Nanobody substitutions against a YwqK family antitoxin

The site on this target, a YwqK family antitoxin from Ruminococcus albus, posed a problem of mixed chemistry. Its strands and loops set aromatic and aliphatic side chains among acidic and basic ones, so a binder had to cover nonpolar surface without stranding the charged groups nearby.

Target sequence: MKPSEIDVLSKEYVIEHGTEFHGEEICWGGDYGDLVCSSEGVPFTGLLFELYRNGNLAYYSYYEKGRQHGLSIRFHVSGNIESCGVFAGGFPVGKSYEWYDSGKLKLIRDHYKNDYHYKYTEYDENEDIVRQGEA

Starting nanobody sequence: QVQLVESGGGLVQPGGSLRLSCAASGIDIEDLTVGWYRQAPGKQRELVARSNLRGNTNYADSVKGRFTISRDNDKSTVYLQMNSLKPEDTAVYYCNILRHPASPGYDFNSWGQGTQVTVSS

Structure prediction before any mutation:
């Protein structure tokens, strides 16, 4: 999958319609239970994002009742896409992708059970496979 | 592999100060959310301090004004300056690094092994 094939929300849309993670409003759970909640402990539903210090979008992810649900996209500091994946009920589903800042493919994970198990293929910047495996 | 190693804990009298350090290897922390958590015996782990991507900080009410989180990105090190220590601050303190967002499967919620802080006379 190439970066240009991904329908990416604009930074302006994300800022207007999302909630920025500050830690005071949304508490990212440090425990292995992985709920994102407001400071009042209410599980978050909506679009979560952060910005890098240079103002570029660092990521956006959809959440439902404190768990990732839907598209999750991360960006390099440059603003180029770094990763893309889909979640259902907090579990990764299907394939996820990572790219070098150059836009060359770096990693494919296949979440073939729609959970944290995956097969993977890792590439170097010459587009050669450097590792494959299962976790 | 990301590895986090806490240091700087120990025994201190009430009113004293300690500075905790967390050395991160295998990762550049400049654009990461970093934090300190603590766990006293028989209690759940609780947030102490967090610094997000843009440097906004969040502190537990019980430590506001006494503790300060900071980082040195060139050394990939996170700090917790603890002043005016109280017996209630006795706990194992853990460093935490989040790749945004912390998500199951491939984004990481990395933890150190912890350093003991004991405040007693």
């Amino acid at each position: 999958m190439k970066p240009s094939e991904i329908d990416v929300l604009s930074k302006e849309y994300v800022i207007e319609h999302g909630t920025e993670f500050h830690g005071e409003e949304i508490c990212w759970g440090g425990d292995y239970g992985d709920l994102v909640c407001s400071s009042e402990g209410v599980p978050f539903t909506g679009l979560l994002f952060e910005l890098y210090r240079n103002g570029n979008l660092a990521y956006y992810s959809y959440y439902e009742k404190g768990r990732q649900h839907g598209l999750s996209i991360r960006f390099h500091v440059s603003g180029n896409i770094e990763s893309c994946g889909v979640f259902a009920g907090g579990f990764p589903v299907g394939k996820s992708y990572e790219w070098y800042d150059s836009g060359k493919l770096k990693l494919i994970r296949d979440h073939y059970k729609n959970d944290y198990h995956y097969k993977y293929t890792e590439y170097d910047e010459n587009e050669d496979i450097v590792r494959q495996g299962e976790a | 592999q990301v590895q986090l190693v806490e240091s700087g804990g120990g025994l201190v009298q009430p009113g004293g100060s300690l500075r905790l350090s967390c050395a991160a290897s295998g990762i550049d922390i400049e654009d990461l959310t970093v934090g300190w958590y603590r766990q006293a015996p028989g209690k759940q782990r609780e947030l102490v301090a967090r610094s997000n991507l843009r440097g906004n900080t969040n502190y537990a009410d019980s430590v506001k004004g006494r503790f300060t989180i900071s980082r040195d990105n060139d050394k990939s090190t996170v700090y917790l300056q603890m002043n005016s220590l109280k017996p209630e601050d006795t706990a194992v303190y853990y460093c935490n690094i989040l790749r945004h967002p912390a998500s199951p499967g491939y984004d990481f919620n990395s933890w150190g092994q912890g350093t003991q802080v004991t405040v007693s006379s």

Residues are numbered sequentially along each chain, not by an antibody scheme. All structures and binding effects described here were inferred by computation, and none was observed in an experiment. In each round, a script made one substitution in the incumbent, the best binder up to that point. The starting nanobody, which could not be placed on the target with confidence, was the first incumbent.

Round 1. Predicted binding of the N56S variant was on a par with the incumbent's. This CDR2 substitution exchanged an amide for a smaller hydroxyl side chain. Neither version settled into a reliable pose, so there were no contacts to compare, and N56 stayed.

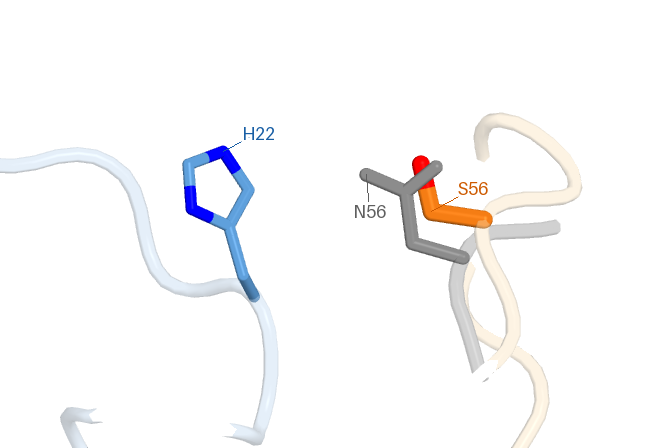
N56S near target H22, with the old side chain in gray, the new one in orange and target residues in blue. These views use one predicted model apiece and draw its polar contacts as dashes; some don't hold up in repeat predictions, and the text doesn't count them.

Round 2. For H100L, the model indicated greatly improved binding. The histidine version had lacked a trustworthy pose, whereas L100, in CDR3, packed against target F21 and Y59 and hydrogen-bonded through its backbone to target R74. Leucine probably suited these aromatic rings because, unlike histidine, it has no polar side-chain atoms needing partners when buried. H100L was carried forward.

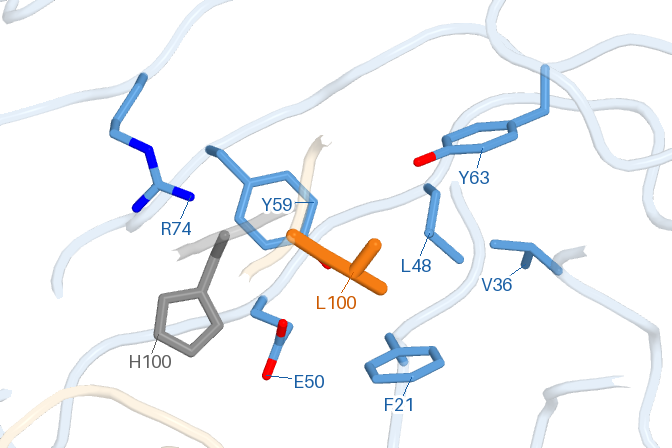
H100L with target F21, L48, Y59 and R74 among the surrounding residues.

Round 3. With A102V, predicted binding remained about the same. Binder A102, in CDR3, had made a backbone hydrogen bond to target Q68. Valine kept that bond and added packing on target Y116, while binder N52 gained a hydrogen bond to the backbone of target F21. The extra contacts brought no clear benefit, and alanine stayed.

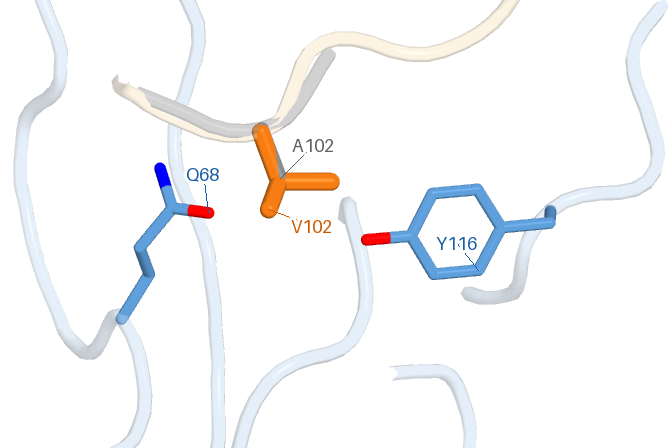
A102V beside target Q68 and Y116.

Round 4. A binder carrying A102I was expected to hold roughly the same affinity. Isoleucine likewise preserved the backbone bond to target Q68 and reached target Y116, although binder P104 lost contact with target Y118. A larger nonpolar group seemed to be tolerated here without being useful, so the incumbent stood.

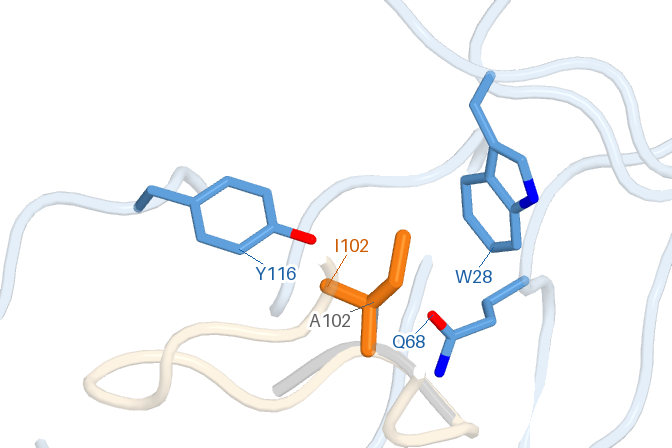
A102I with target W28, Q68 and Y116.

Round 5. The computed effect of N96H on binding was essentially neutral. Neither asparagine nor histidine at this position, at the base of the binder's CDR3, made a persistent contact with the target. That plausibly explained the indifference, and N96 was retained.

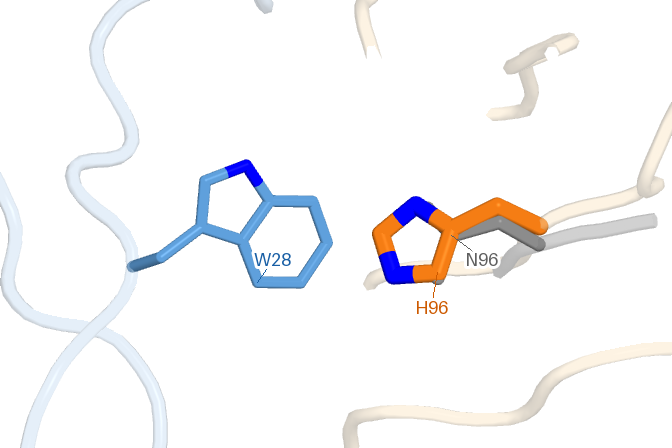
N96H and target W28.

Round 6. Predicted affinity after P101K was sharply reduced. Binder P101, in CDR3, had rested against target Y59 and S61, but with lysine the complex no longer had a dependable pose. A compact ring that restricts the backbone had given way to a long, flexible, charged chain, and either the lost restraint or the charge could have been responsible. Proline stayed.

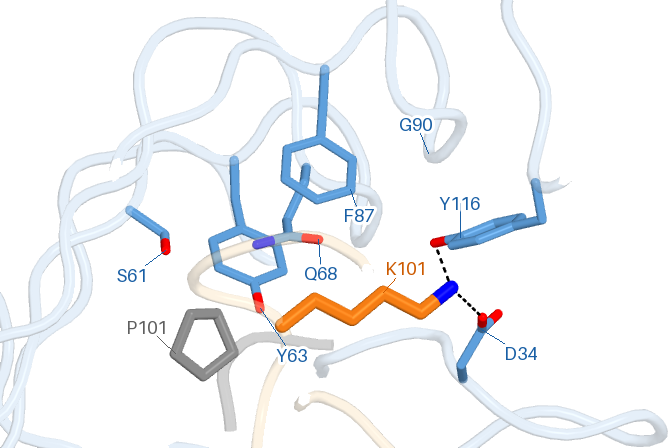
P101K among target residues including S61, Y63, Q68 and F87.

Round 7. Modelled binding of the R99F variant showed a loss relative to the incumbent. Binder R99, in CDR3, had packed on target R74 despite their shared positive charge. Phenylalanine removed that pairing and kept the packing, and binder P101 gained a backbone hydrogen bond to the same arginine. These contacts did not explain the loss, but they warned against assuming that like charges should always be separated. R99 was kept.

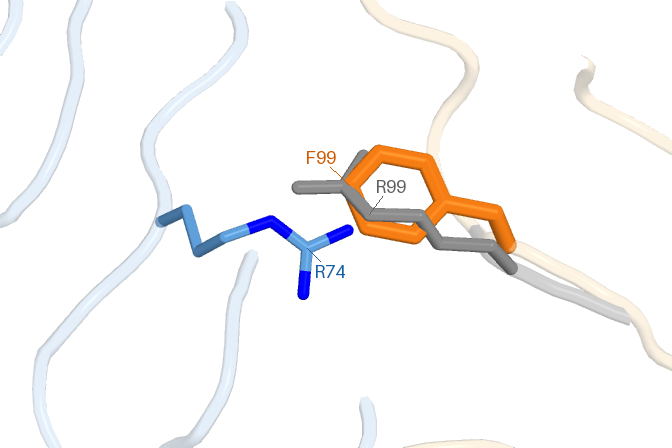
R99F next to target R74.

Round 8. For N109G, the model indicated impaired binding. Binder N109, late in CDR3, had packed on target W28, whereas glycine made no lasting contact. Binder N52 gained a hydrogen bond to the backbone of target F21, but this apparently did not make up for the missing side chain or for glycine's greater flexibility. The substitution was dropped.

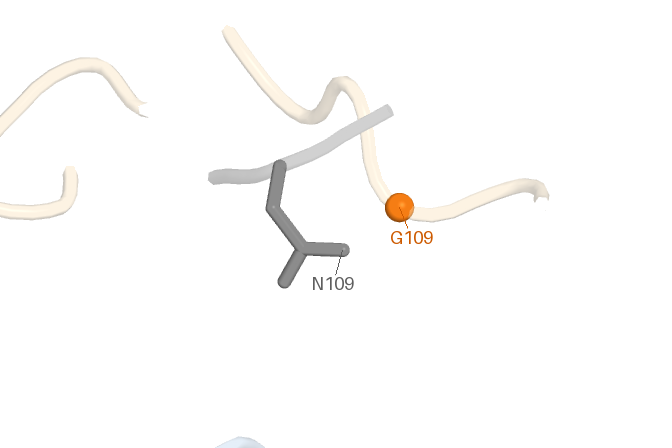
N109G, with the old binder laid onto the new pose and no target residue close enough to be drawn.

Round 9. With P104K, predicted binding deteriorated. Binder P104, in CDR3, had packed against target P92, H111, Y116 and Y118, and lysine retained only Y116. Binder R99 gained a salt bridge to target E82, but binder A102 lost its backbone bond to target Q68. Proline's ring probably fitted this cluster of target rings better than an extended charged chain did, and it stayed.

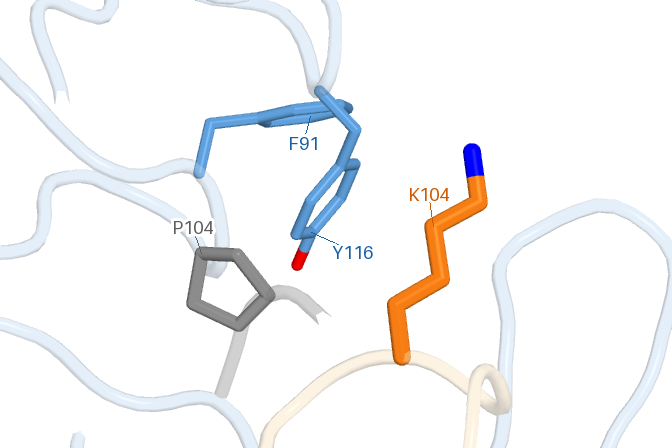
P104K near target F91 and Y116, with the old binder laid onto the new pose.

Round 10. A binder carrying L98W was expected to lose a great deal of affinity. Binder L98, in CDR3, had packed on target F21 and W28, whereas tryptophan lay against target I26 instead. Elsewhere, binder N58 and P101 picked up packing on target E24 and Q68 respectively, and binder D31 came close to the like charge of target E82. Such scattered changes suggested that the bulky indole had shifted the binder's seating. Leucine was retained.

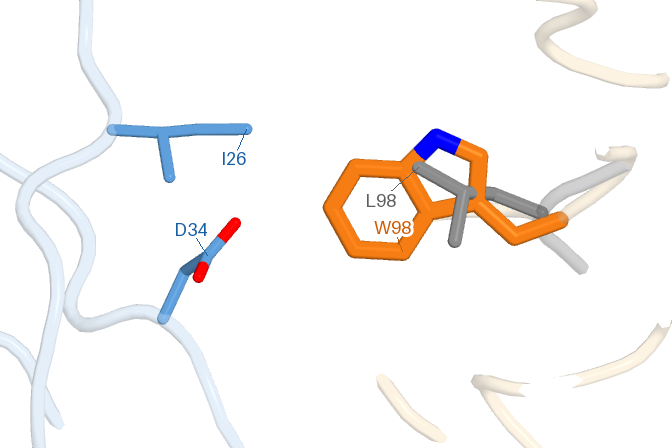
L98W near target I26 and D34, with the old binder laid onto the new pose.

Round 11. The computed effect of A102N on binding was about neutral. Asparagine kept the backbone bond to target Q68 and added a hydrogen bond to target Y116. Polar and nonpolar contacts with that tyrosine had now both failed to help, suggesting that this position contributed mainly through its backbone. Alanine again stayed.

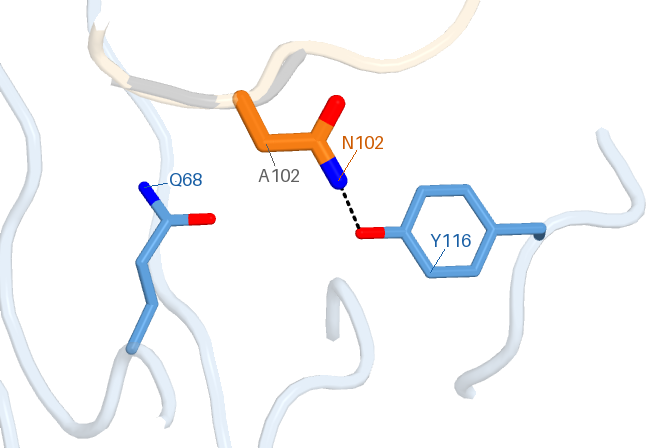
A102N beside target Q68 and Y116.

Round 12. Predicted affinity after P101T was greatly reduced. Threonine gave up proline's packing on target Y59 and S61 and made a backbone hydrogen bond to target S72. Three other contacts disappeared: binder R50 with the backbone of target G23, binder A102 with target Q68, and binder P104 with target Y118. Since threonine is small and uncharged, lysine's charge could not be the whole story at this position. The incumbent stood.

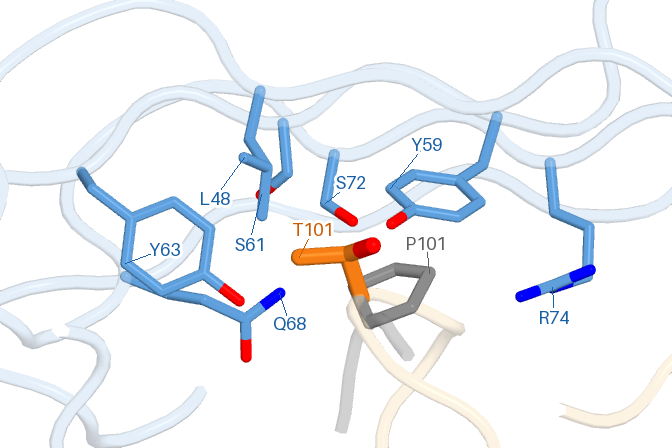
P101T with target Y59, S61, Q68 and S72 among its neighbors.

Round 13. Modelled binding of the P101L variant showed a large loss against the incumbent. Leucine preserved packing on target Y59 and S61, extended it to target S72, and made a backbone hydrogen bond to target R74. Yet binder A102 again lost target Q68, and binder P104 lost target Y118. With charged, polar and nonpolar replacements all faring badly, the likeliest inference was that proline shaped the loop for its neighbors. It was kept.

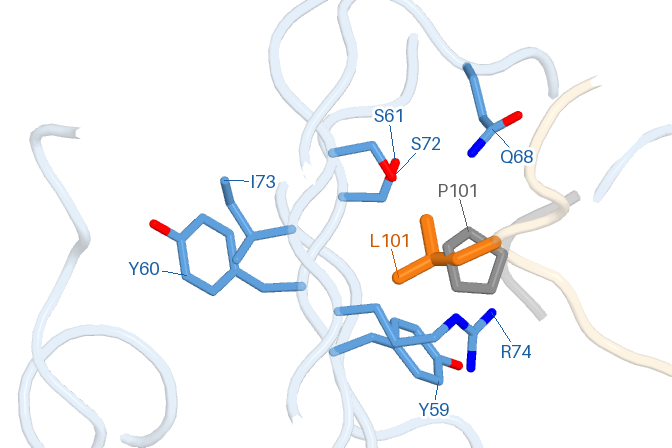
P101L with target residues including Y59, S61, S72 and R74.

Round 14. For L53I, the model indicated improved binding. Binder L53, in CDR2, had packed on target E50 and L51. Isoleucine packed on target E50 and Y52 and added a backbone hydrogen bond to that glutamate. Binder T33 gained packing on target F21 as binder L98 lost it, binder N52 bonded to that phenylalanine's backbone, and binder N58 reached target E24. Moving the side-chain branch closer to the backbone may have seated CDR2 better. L53I joined H100L in the incumbent.

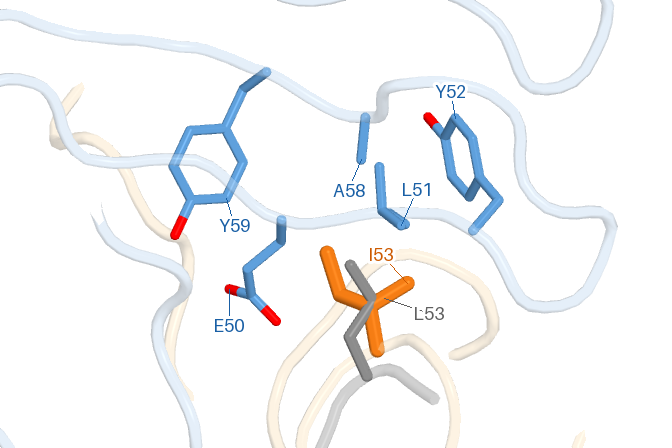
L53I with target E50, L51, Y52, A58 and Y59.

Round 15. With S103P, predicted binding deteriorated sharply. Binder S103, in CDR3, had only grazed target Y116, and proline made no steady contact. Binder P104 gained target F87, but binder T33 lost target F21, and the backbone bonds from binder I53 to target E50 and binder A102 to target Q68 both vanished. Proline restricts backbone angles and lacks an amide hydrogen, so it may have distorted the loop. Serine stayed.

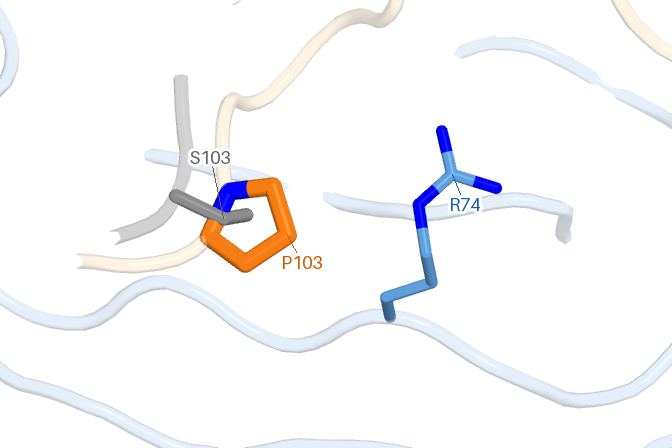
S103P and target R74.

Round 16. A binder carrying N52T was expected to gain affinity. Binder N52, in CDR2, had hydrogen-bonded to the backbone of target F21, whereas threonine packed on target F21 and H22. Binder T33 lost its contact with that phenylalanine, while binder L100 gained target L48 and binder P104 gained target F87. Threonine's methyl-bearing branch plausibly suited the two rings better than an amide did. N52T was carried forward.

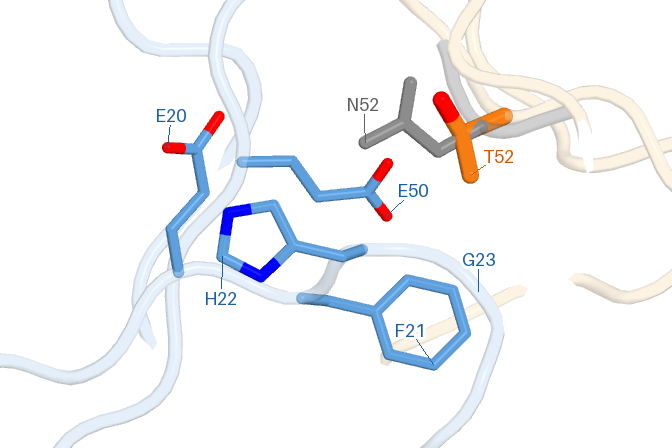
N52T beside target E20, F21, H22, G23 and E50.

The best design overall combined H100L, L53I and N52T. It had a confidently modelled interface and far better predicted binding than the starting nanobody.

Final nanobody sequence: QVQLVESGGGLVQPGGSLRLSCAASGIDIEDLTVGWYRQAPGKQRELVARSTIRGNTNYADSVKGRFTISRDNDKSTVYLQMNSLKPEDTAVYYCNILRLPASPGYDFNSWGQGTQVTVSS

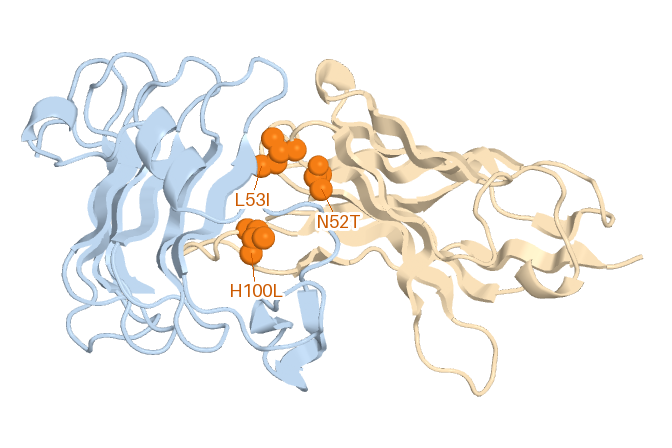
The whole final complex, with the target in pale blue, the binder in pale orange and the side chains that differ from the start as orange spheres.

Taken together, the predictions favored compact, largely nonpolar side chains against the target's aromatic surface. In CDR3, that meant leucine at binder position 100, against target F21, L48 and Y59. It also meant proline at binder 101, against target Y59 and S61, and at binder 104, against target F87, P92, H111 and Y116. In CDR2, they favored the beta-branched pair T52 and I53, the first on target F21 and H22 and the second on target E50, Y52, A58 and Y59.

Polar contacts completed the modelled interface. Target R74 bonded to the backbones of binder D31, L100 and P101. Binder D31 and R54 formed salt bridges with target R74 and E20 respectively, and binder Y106 hydrogen-bonded to target E98, although those three side chains were never varied. Binder 102 accepted alanine, valine, isoleucine or asparagine, each keeping the backbone bond to target Q68.

The predictions argued against replacing the prolines at binder 101 and 104, adding one at 103, or enlarging binder L98 to tryptophan. They also disfavored exchanging binder R99 for phenylalanine or reducing binder N109, which ended up hydrogen-bonded to target D34, to glycine. Above all, they appeared to favor preserving the shape of CDR3 over adding contacts at any one position.